# A nanobody against the helical face of an HPt domain

An asparagine on one helix of the target reaches across the interface and hydrogen-bonds to the backbone of the nanobody's CDR3 loop. The surrounding helical surface mixes nonpolar, small and charged side chains. The target is an HPt domain-containing protein from Simiduia.

Target sequence: MARLDQDTINMLKDVMEDEFVALLDTFFEDSVGRIEELEAALAGQDPEAFRRAAHSFKGSAGNLAAQDLAGLCLKAENMGQGKDLTAATELIAEIRTEYDALVPLLNQHR

Starting nanobody: EVQLVESGGGLVKPGGSLRLSCAASGFAFRIFTMAWFRQAPGKEREFVSAINFRGRTKYADSVKGRFTISRDNAKNSLYLQMNSLRAEDTAVYYCARDFHLLESDDEEDYDYWGQGTLVTVSS

Modelled complex:
């Protein structure tokens, strides 16, 4: 199972050189914030805020070719678009699990 | 704290030029896509131009050939050179940042916005 597209990560490292560490640190900060926004949107029963947070998280996951995380974020975006957050608790848990699995894999590329 | 501060707006005659600046602080400016958007009175905010971390640019069709976006990473500054200005360019111009590596024309991708600077094109 490929949580990351290693070829894309290696190309990013080559292109970004010294800036790759800043990209990773920014991604980690962004990801924690997006998960918090998803939780707050669910708690406030705000599907549009949920959709916006998921949309942004999908984009930042896409930056790093984190395809499984981006796929979960797309599901969350669609859930918010459909204005039905019934399964959001479970989906946020899946997103957090995938993010937690990505962290050590990304840190190997420091 | 993240700050984006626009300047350089003003009154200019049709056919004239202005250069807008956006001073950025509080984040790693060099890795962000930066953009200009604008909002005319009574209209929705619209995309003007974006520039990614490598200097790749995108322009709205209405400004291509007249406007040039640029960035100076050493000064944490974003610029918009506006030439051949027209009355329809009258708007408040906003600087914005986006953590996506590809330049985007989608307002929803931008997570932080300046307060805007007014450009008025009139006789």
């Amino acid at each position: 199972m490929a949580r990351l597209d290693q070829d894309t990560i290696n190309m990013l490292k080559d292109v970004m050189e010294d800036e790759f560490v800043a990209l990773l640190d920014t991604f980690f900060e962004d990801s924690v914030g997006r998960i918090e926004e998803l939780e707050a949107a669910l708690a406030g029963q705000d599907p549009e805020a949920f959709r916006r947070a998921a949309h942004s998280f999908k984009g930042s996951a896409g930056n790093l070719a984190a395809q499984d995380l981006a796929g979960l974020c797309l599901k969350a975006e669609n859930m918010g678009q459909g204005k039905d957050l019934t399964a959001a608790t479970e989906l946020i848990a899946e997103i957090r699990t995938e993010y937690d699995a990505l962290v050590p894999l990304l840190n190997q590329h420091r | 704290e993240v700050q984006l501060v626009e300047s350089g707006g003003g009154l200019v005659k049709p056919g004239g030029s202005l250069r807008l600046s956006c001073a950025a602080s509080g984040f790693a400016f060099r890795i962000f896509t930066m953009a200009w958007f604008r909002q005319a009175p009574g209209k929705e905010r619209e995309f003007v131009s974006a520039i990614n971390f490598r200097g790749r640019t995108k322009y709205a069709d209405s400004v291509k050939g007249r406007f040039t976006i640029s960035r100076d990473n050493a000064k944490n500054s974003l610029y918009l050179q506006m030439n051949s200005l027209r009355a329809e360019d009258t708007a408040v111009y906003y600087c914005a940042r986006d953590f996506h590596l590809l330049e985007s024309d989608d307002e929803e991708d931008y997570d932080y916005w300046g307060q805007g600077t007014l450009v008025t094109v009139s006789s």

Residues are numbered sequentially along each chain, not by an antibody scheme. Each mutant is compared with the parent, meaning the best design so far, and every change is in the binder. All structures and effects here are model predictions, and none has been checked by experiment.

## CDR3 at the centre of the site

The first change is F99P. The binder's F99 lies against target L23, T26, F27, D30 and S60, and its backbone hydrogen-bonds to target N63. The mutant is expected to be a far weaker binder. No reliable pose emerges, probably because proline cannot fill the space left by the aromatic ring and also constrains the loop.

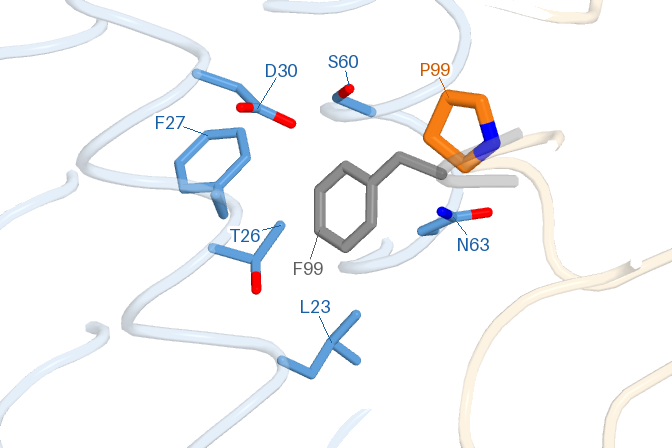
F99P, with the old side chain in gray, the new one in orange, and target L23, T26, F27, D30, S60 and N63 in blue. Dashes in these pictures mark polar contacts in a single prediction; the text follows the consensus of the predictions, so the two can differ.

H100W replaces a histidine that rests on target G59. This change is expected to reduce affinity, and the binder's placement becomes uncertain. Glycine lets a side chain come close to the helix backbone, where tryptophan may be too bulky.

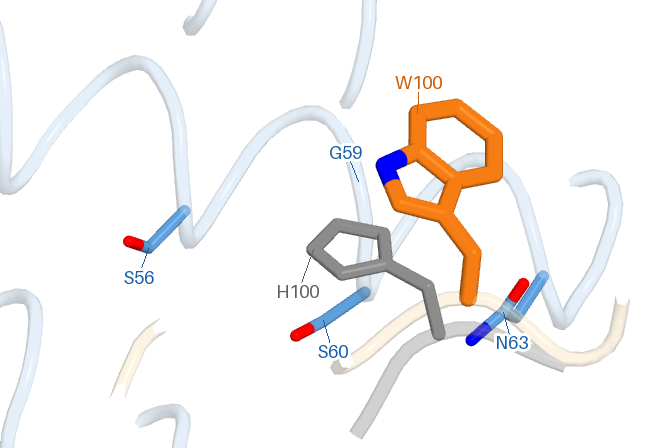
H100W beside target S56, G59, S60 and N63.

D111Q neutralizes an aspartate that forms a salt bridge with target R34 and sits near the like-charged target D30. A weaker binder is expected. The pose is unresolved, but the result suggests that attraction to R34 outweighs repulsion from D30.

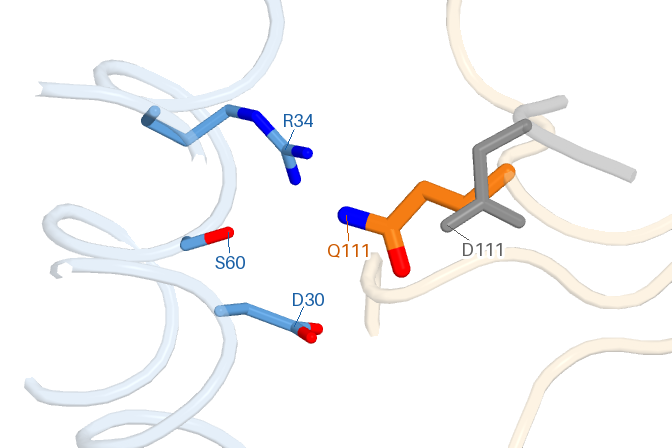
D111Q with target D30, R34 and S60.

## CDR1 and CDR2 along target V15 to T26

I31V trims a methyl group from a side chain touching target A22 and T26. Affinity is expected to stay about the same, so the parent is kept. Valine meets target M16 and L23 instead, apparently an even exchange of nonpolar contacts.

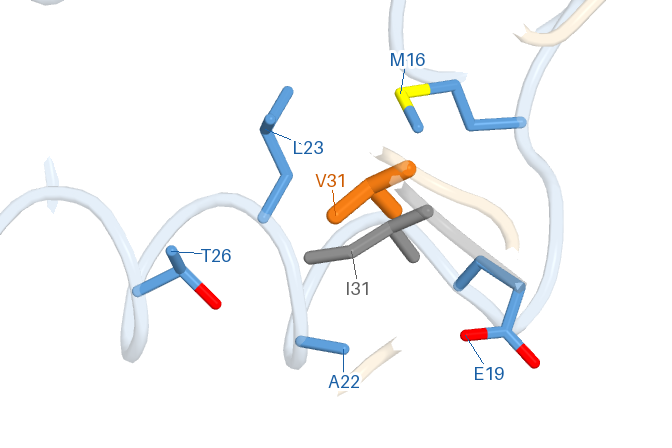
I31V among target M16, E19, A22, L23 and T26.

F53I puts a branched aliphatic group in place of the CDR2 ring that covers target V15 and M16. It is expected to reduce affinity sharply. The complex has no dependable arrangement, perhaps because this nonpolar patch needs a broader, flatter partner.

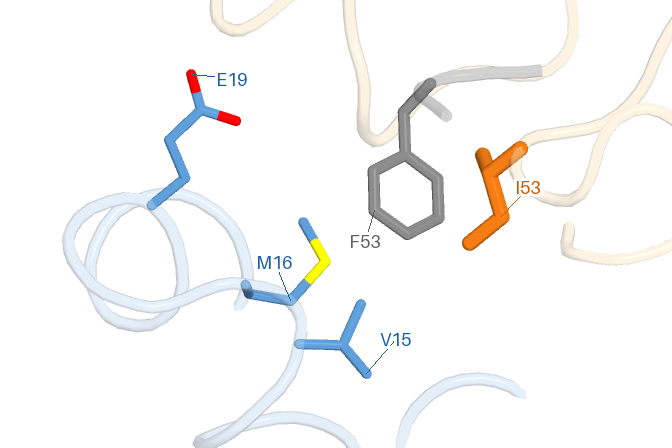
F53I near target V15, M16 and E19.

R30Y exchanges an arginine that lies along target E19 and pairs with its charge. The mutant is expected to be a much weaker binder, and it cannot be placed with confidence. The likely cause is that neutral tyrosine cannot replace the salt bridge.

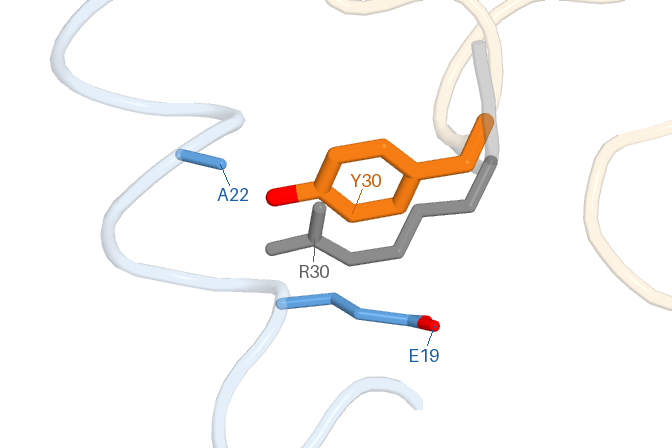
R30Y beside target E19 and A22.

## The flank and centre of CDR3

D106N removes the charge from a residue with no persistent target contact. Expected affinity is essentially unchanged, and the change is not carried forward. Asparagine also finds no steady partner. Binder D111 no longer sits close to target D30, but this brings no evident benefit.

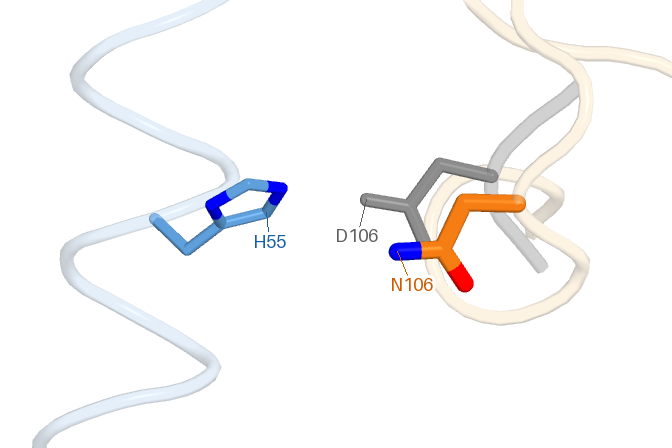
D106N shown with target H55.

F99N puts a small polar group where the ring meets target L23, T26, F27, D30 and S60. This is expected to give a weaker binder. Asparagine keeps the backbone bond to target N63 and hydrogen-bonds to the backbone of target S56, but the pose shifts and binder I31 leaves target T26. The new bond seems a poor substitute for burying the ring.

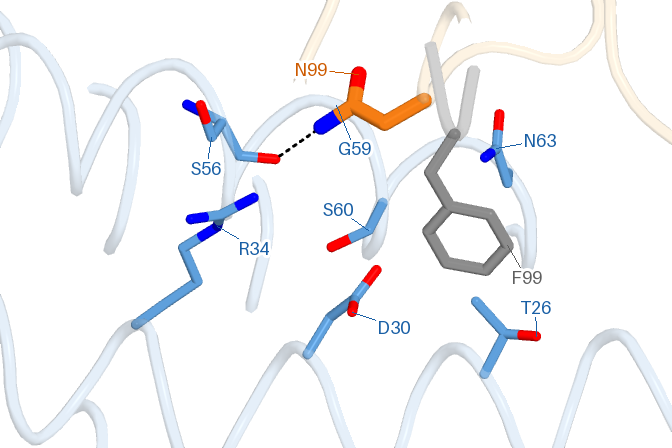
F99N with target T26, D30, S56, S60 and N63.

## The rings of CDR1 and CDR2

F32H alters the CDR1 ring that leans on target T26. The change is expected to reduce affinity greatly, and it leaves no trustworthy pose. Histidine is aromatic too, but may be too small and polar for this spot.

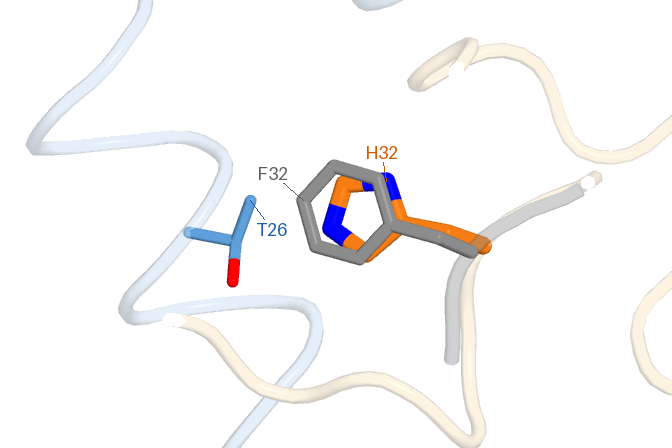
F32H next to target T26.

F53W enlarges the ring over target V15 and M16. The mutant is expected to be a stronger binder and becomes the parent. Tryptophan touches the same residues, plausibly covering more of their surface. Together with the isoleucine result, this suggests a preference for a broad aromatic face.

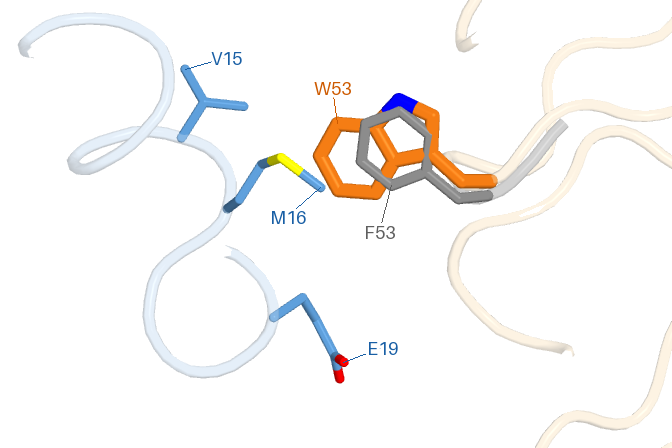
F53W with target V15, M16 and E19.

## Around target T26 and G59

F99P is now made in the W53 parent, whose F99 still contacts target L23, T26, F27, D30 and S60. Again a far weaker binder is expected. This time a pose is available, in which the backbone bond to target N63 survives but all the ring's packing is gone. Binder L101 also leaves target L23. A new contact between binder I31 and target E19 and a salt bridge between binder R97 and target D30 apparently cannot compensate.

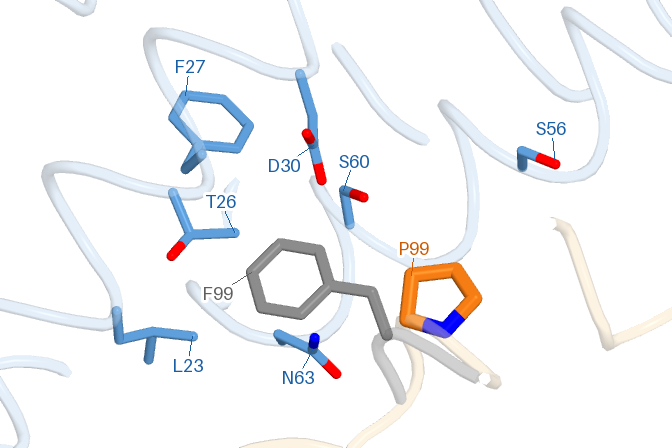
F99P among target L23, T26, F27, D30, S60 and N63.

F32Q swaps the ring on target T26 for a flexible amide. It is expected to reduce affinity severely, with no well-defined pose. As both histidine and glutamine fare badly, the position probably needs nonpolar bulk, either against the target or to support the binder's own loops.

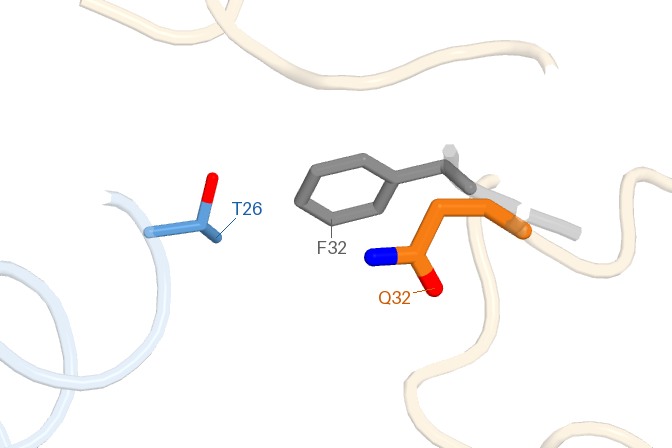
F32Q beside target T26.

F99W places a larger ring in the space phenylalanine occupies among target L23, T26, F27, D30 and S60. The mutant is expected to be a weaker binder. Tryptophan keeps those contacts and adds a hydrogen bond to D30, while binder I31 gains target E19 and binder R97 pairs with D30. However, binder H100 loses target G59, and binder L101 loses both target L23 and its backbone bond to target N63. The extra bulk seems to dislodge its neighbours, so a residue can gain contacts while its loop fits worse.

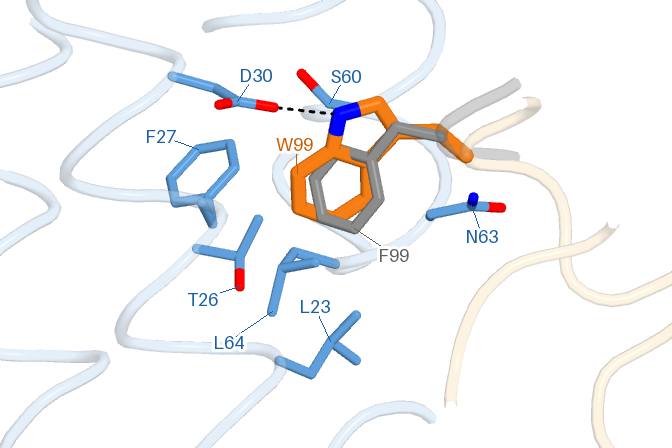
F99W with target L23, T26, F27, D30, S60, N63 and L64.

H100L makes the residue over target G59 aliphatic. This change is expected to reduce affinity. Leucine still touches G59, but binder L101 slips away from target L23. Since tryptophan is also disfavored, histidine's compact, polar ring may suit this shallow surface better than either.

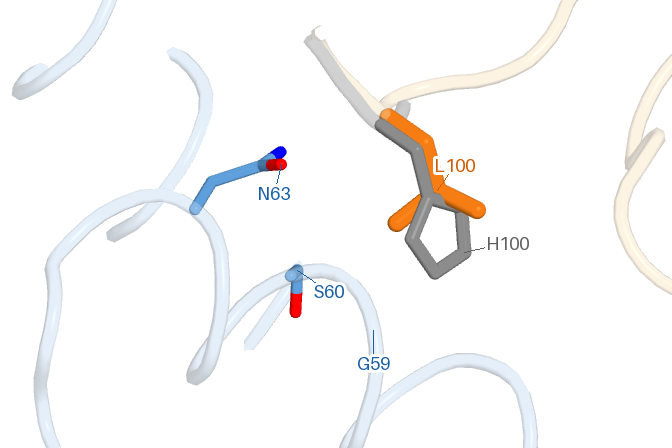
H100L near target G59, S60 and N63.

## The basic patch at target R51 and R52

E108H replaces a glutamate that forms a salt bridge with target R51. The expectation is a weaker binder. Histidine loses the bridge and only grazes target R52. Binder H100 gains contacts with target S56, but the salt bridge from binder R30 to target E19 breaks, and binder I31 and L101 lose target A22 and L23, respectively. Removing a charged anchor may loosen distant parts of the interface.

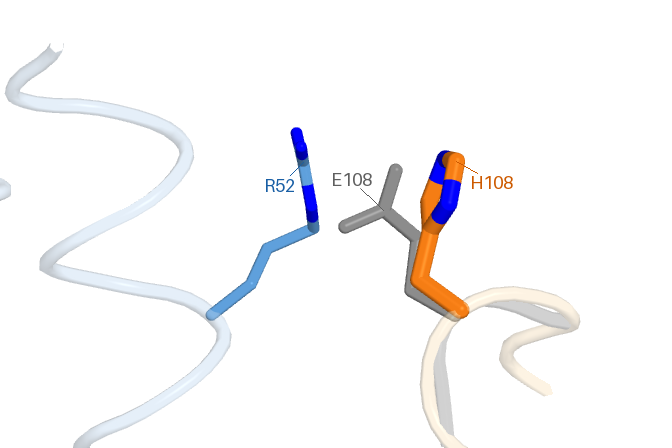
E108H near target R52, with the old binder superimposed on the new pose.

E108D shortens the same partner of target R51 while keeping its charge. It is expected to enhance affinity, and it joins W53 in the parent. Aspartate bridges to both target R51 and R52, its backbone hydrogen-bonds to target H55, and binder L101 gains target M16. The shorter side chain probably seats the carboxylate well enough to outweigh the nearby negative charge of target E77.

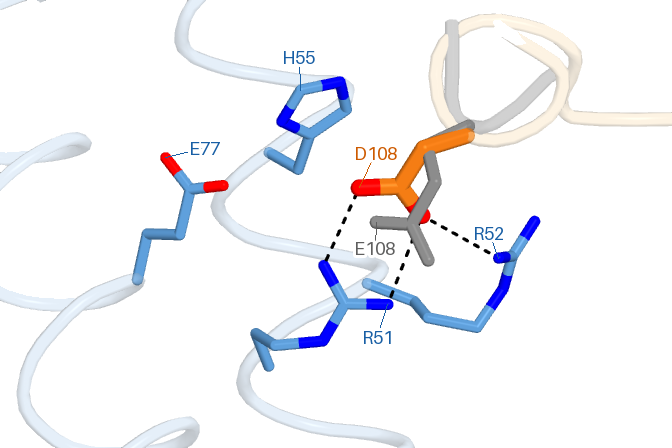
E108D with target R51, R52, H55 and E77.

## CDR1 against target A22 and L23

I31V is made in the parent carrying W53 and D108, where isoleucine touches target A22, L23 and T26. Here the mutant is expected to be a stronger binder, and the change is kept. Valine retains A22 and L23 but gives up T26, and binder L101 loses target M16. These contacts do not explain the gain. The same change is neutral in the starting design, so its effect appears to depend on the rest of the binder.

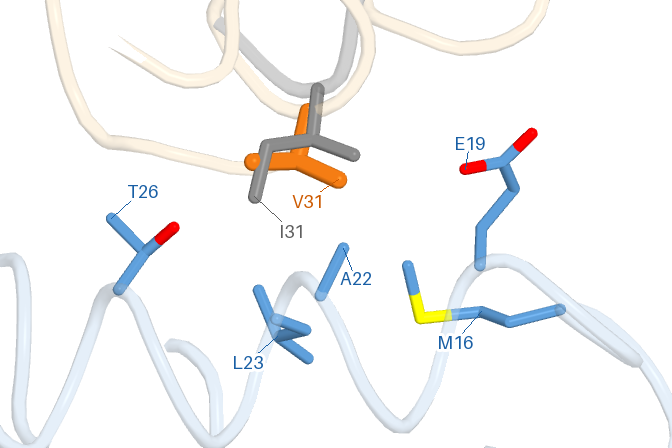
I31V beside target M16, E19, A22, L23 and T26.

## The whole interface

The best design combines I31V, F53W and E108D. Its interface is predicted with confidence, and it is expected to be a far stronger binder than the starting nanobody.

Final sequence: EVQLVESGGGLVKPGGSLRLSCAASGFAFRVFTMAWFRQAPGKEREFVSAINWRGRTKYADSVKGRFTISRDNAKNSLYLQMNSLRAEDTAVYYCARDFHLLESDDEDDYDYWGQGTLVTVSS

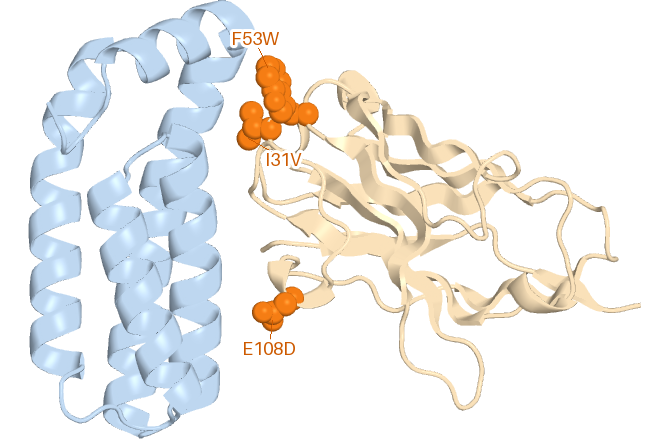
The final complex, with the target in pale blue, the binder in pale orange and the side chains changed by I31V, F53W and E108D as orange spheres.

The predictions favor a closely fitted aromatic centre. Binder position 99 does best with phenylalanine against target L23, T26 and F27, ahead of a larger ring, a small amide or proline. Beside it, histidine is preferred at 100 over target G59, and the backbones of binder F99 and L101 hydrogen-bond to target N63. In the other loops, the models favor tryptophan at 53 over target V15 and M16, phenylalanine at 32 on target T26, and valine at 31 once W53 and D108 are present.

Around that centre, they favor complementary charges: arginine at binder position 30 for target E19, aspartate at 108 for target R51 and R52, and aspartate at 111 for target R34. They advise against neutralizing those charges, putting polar side chains at 32, giving up the ring at 53 or 99, and adding bulk at 99 or 100.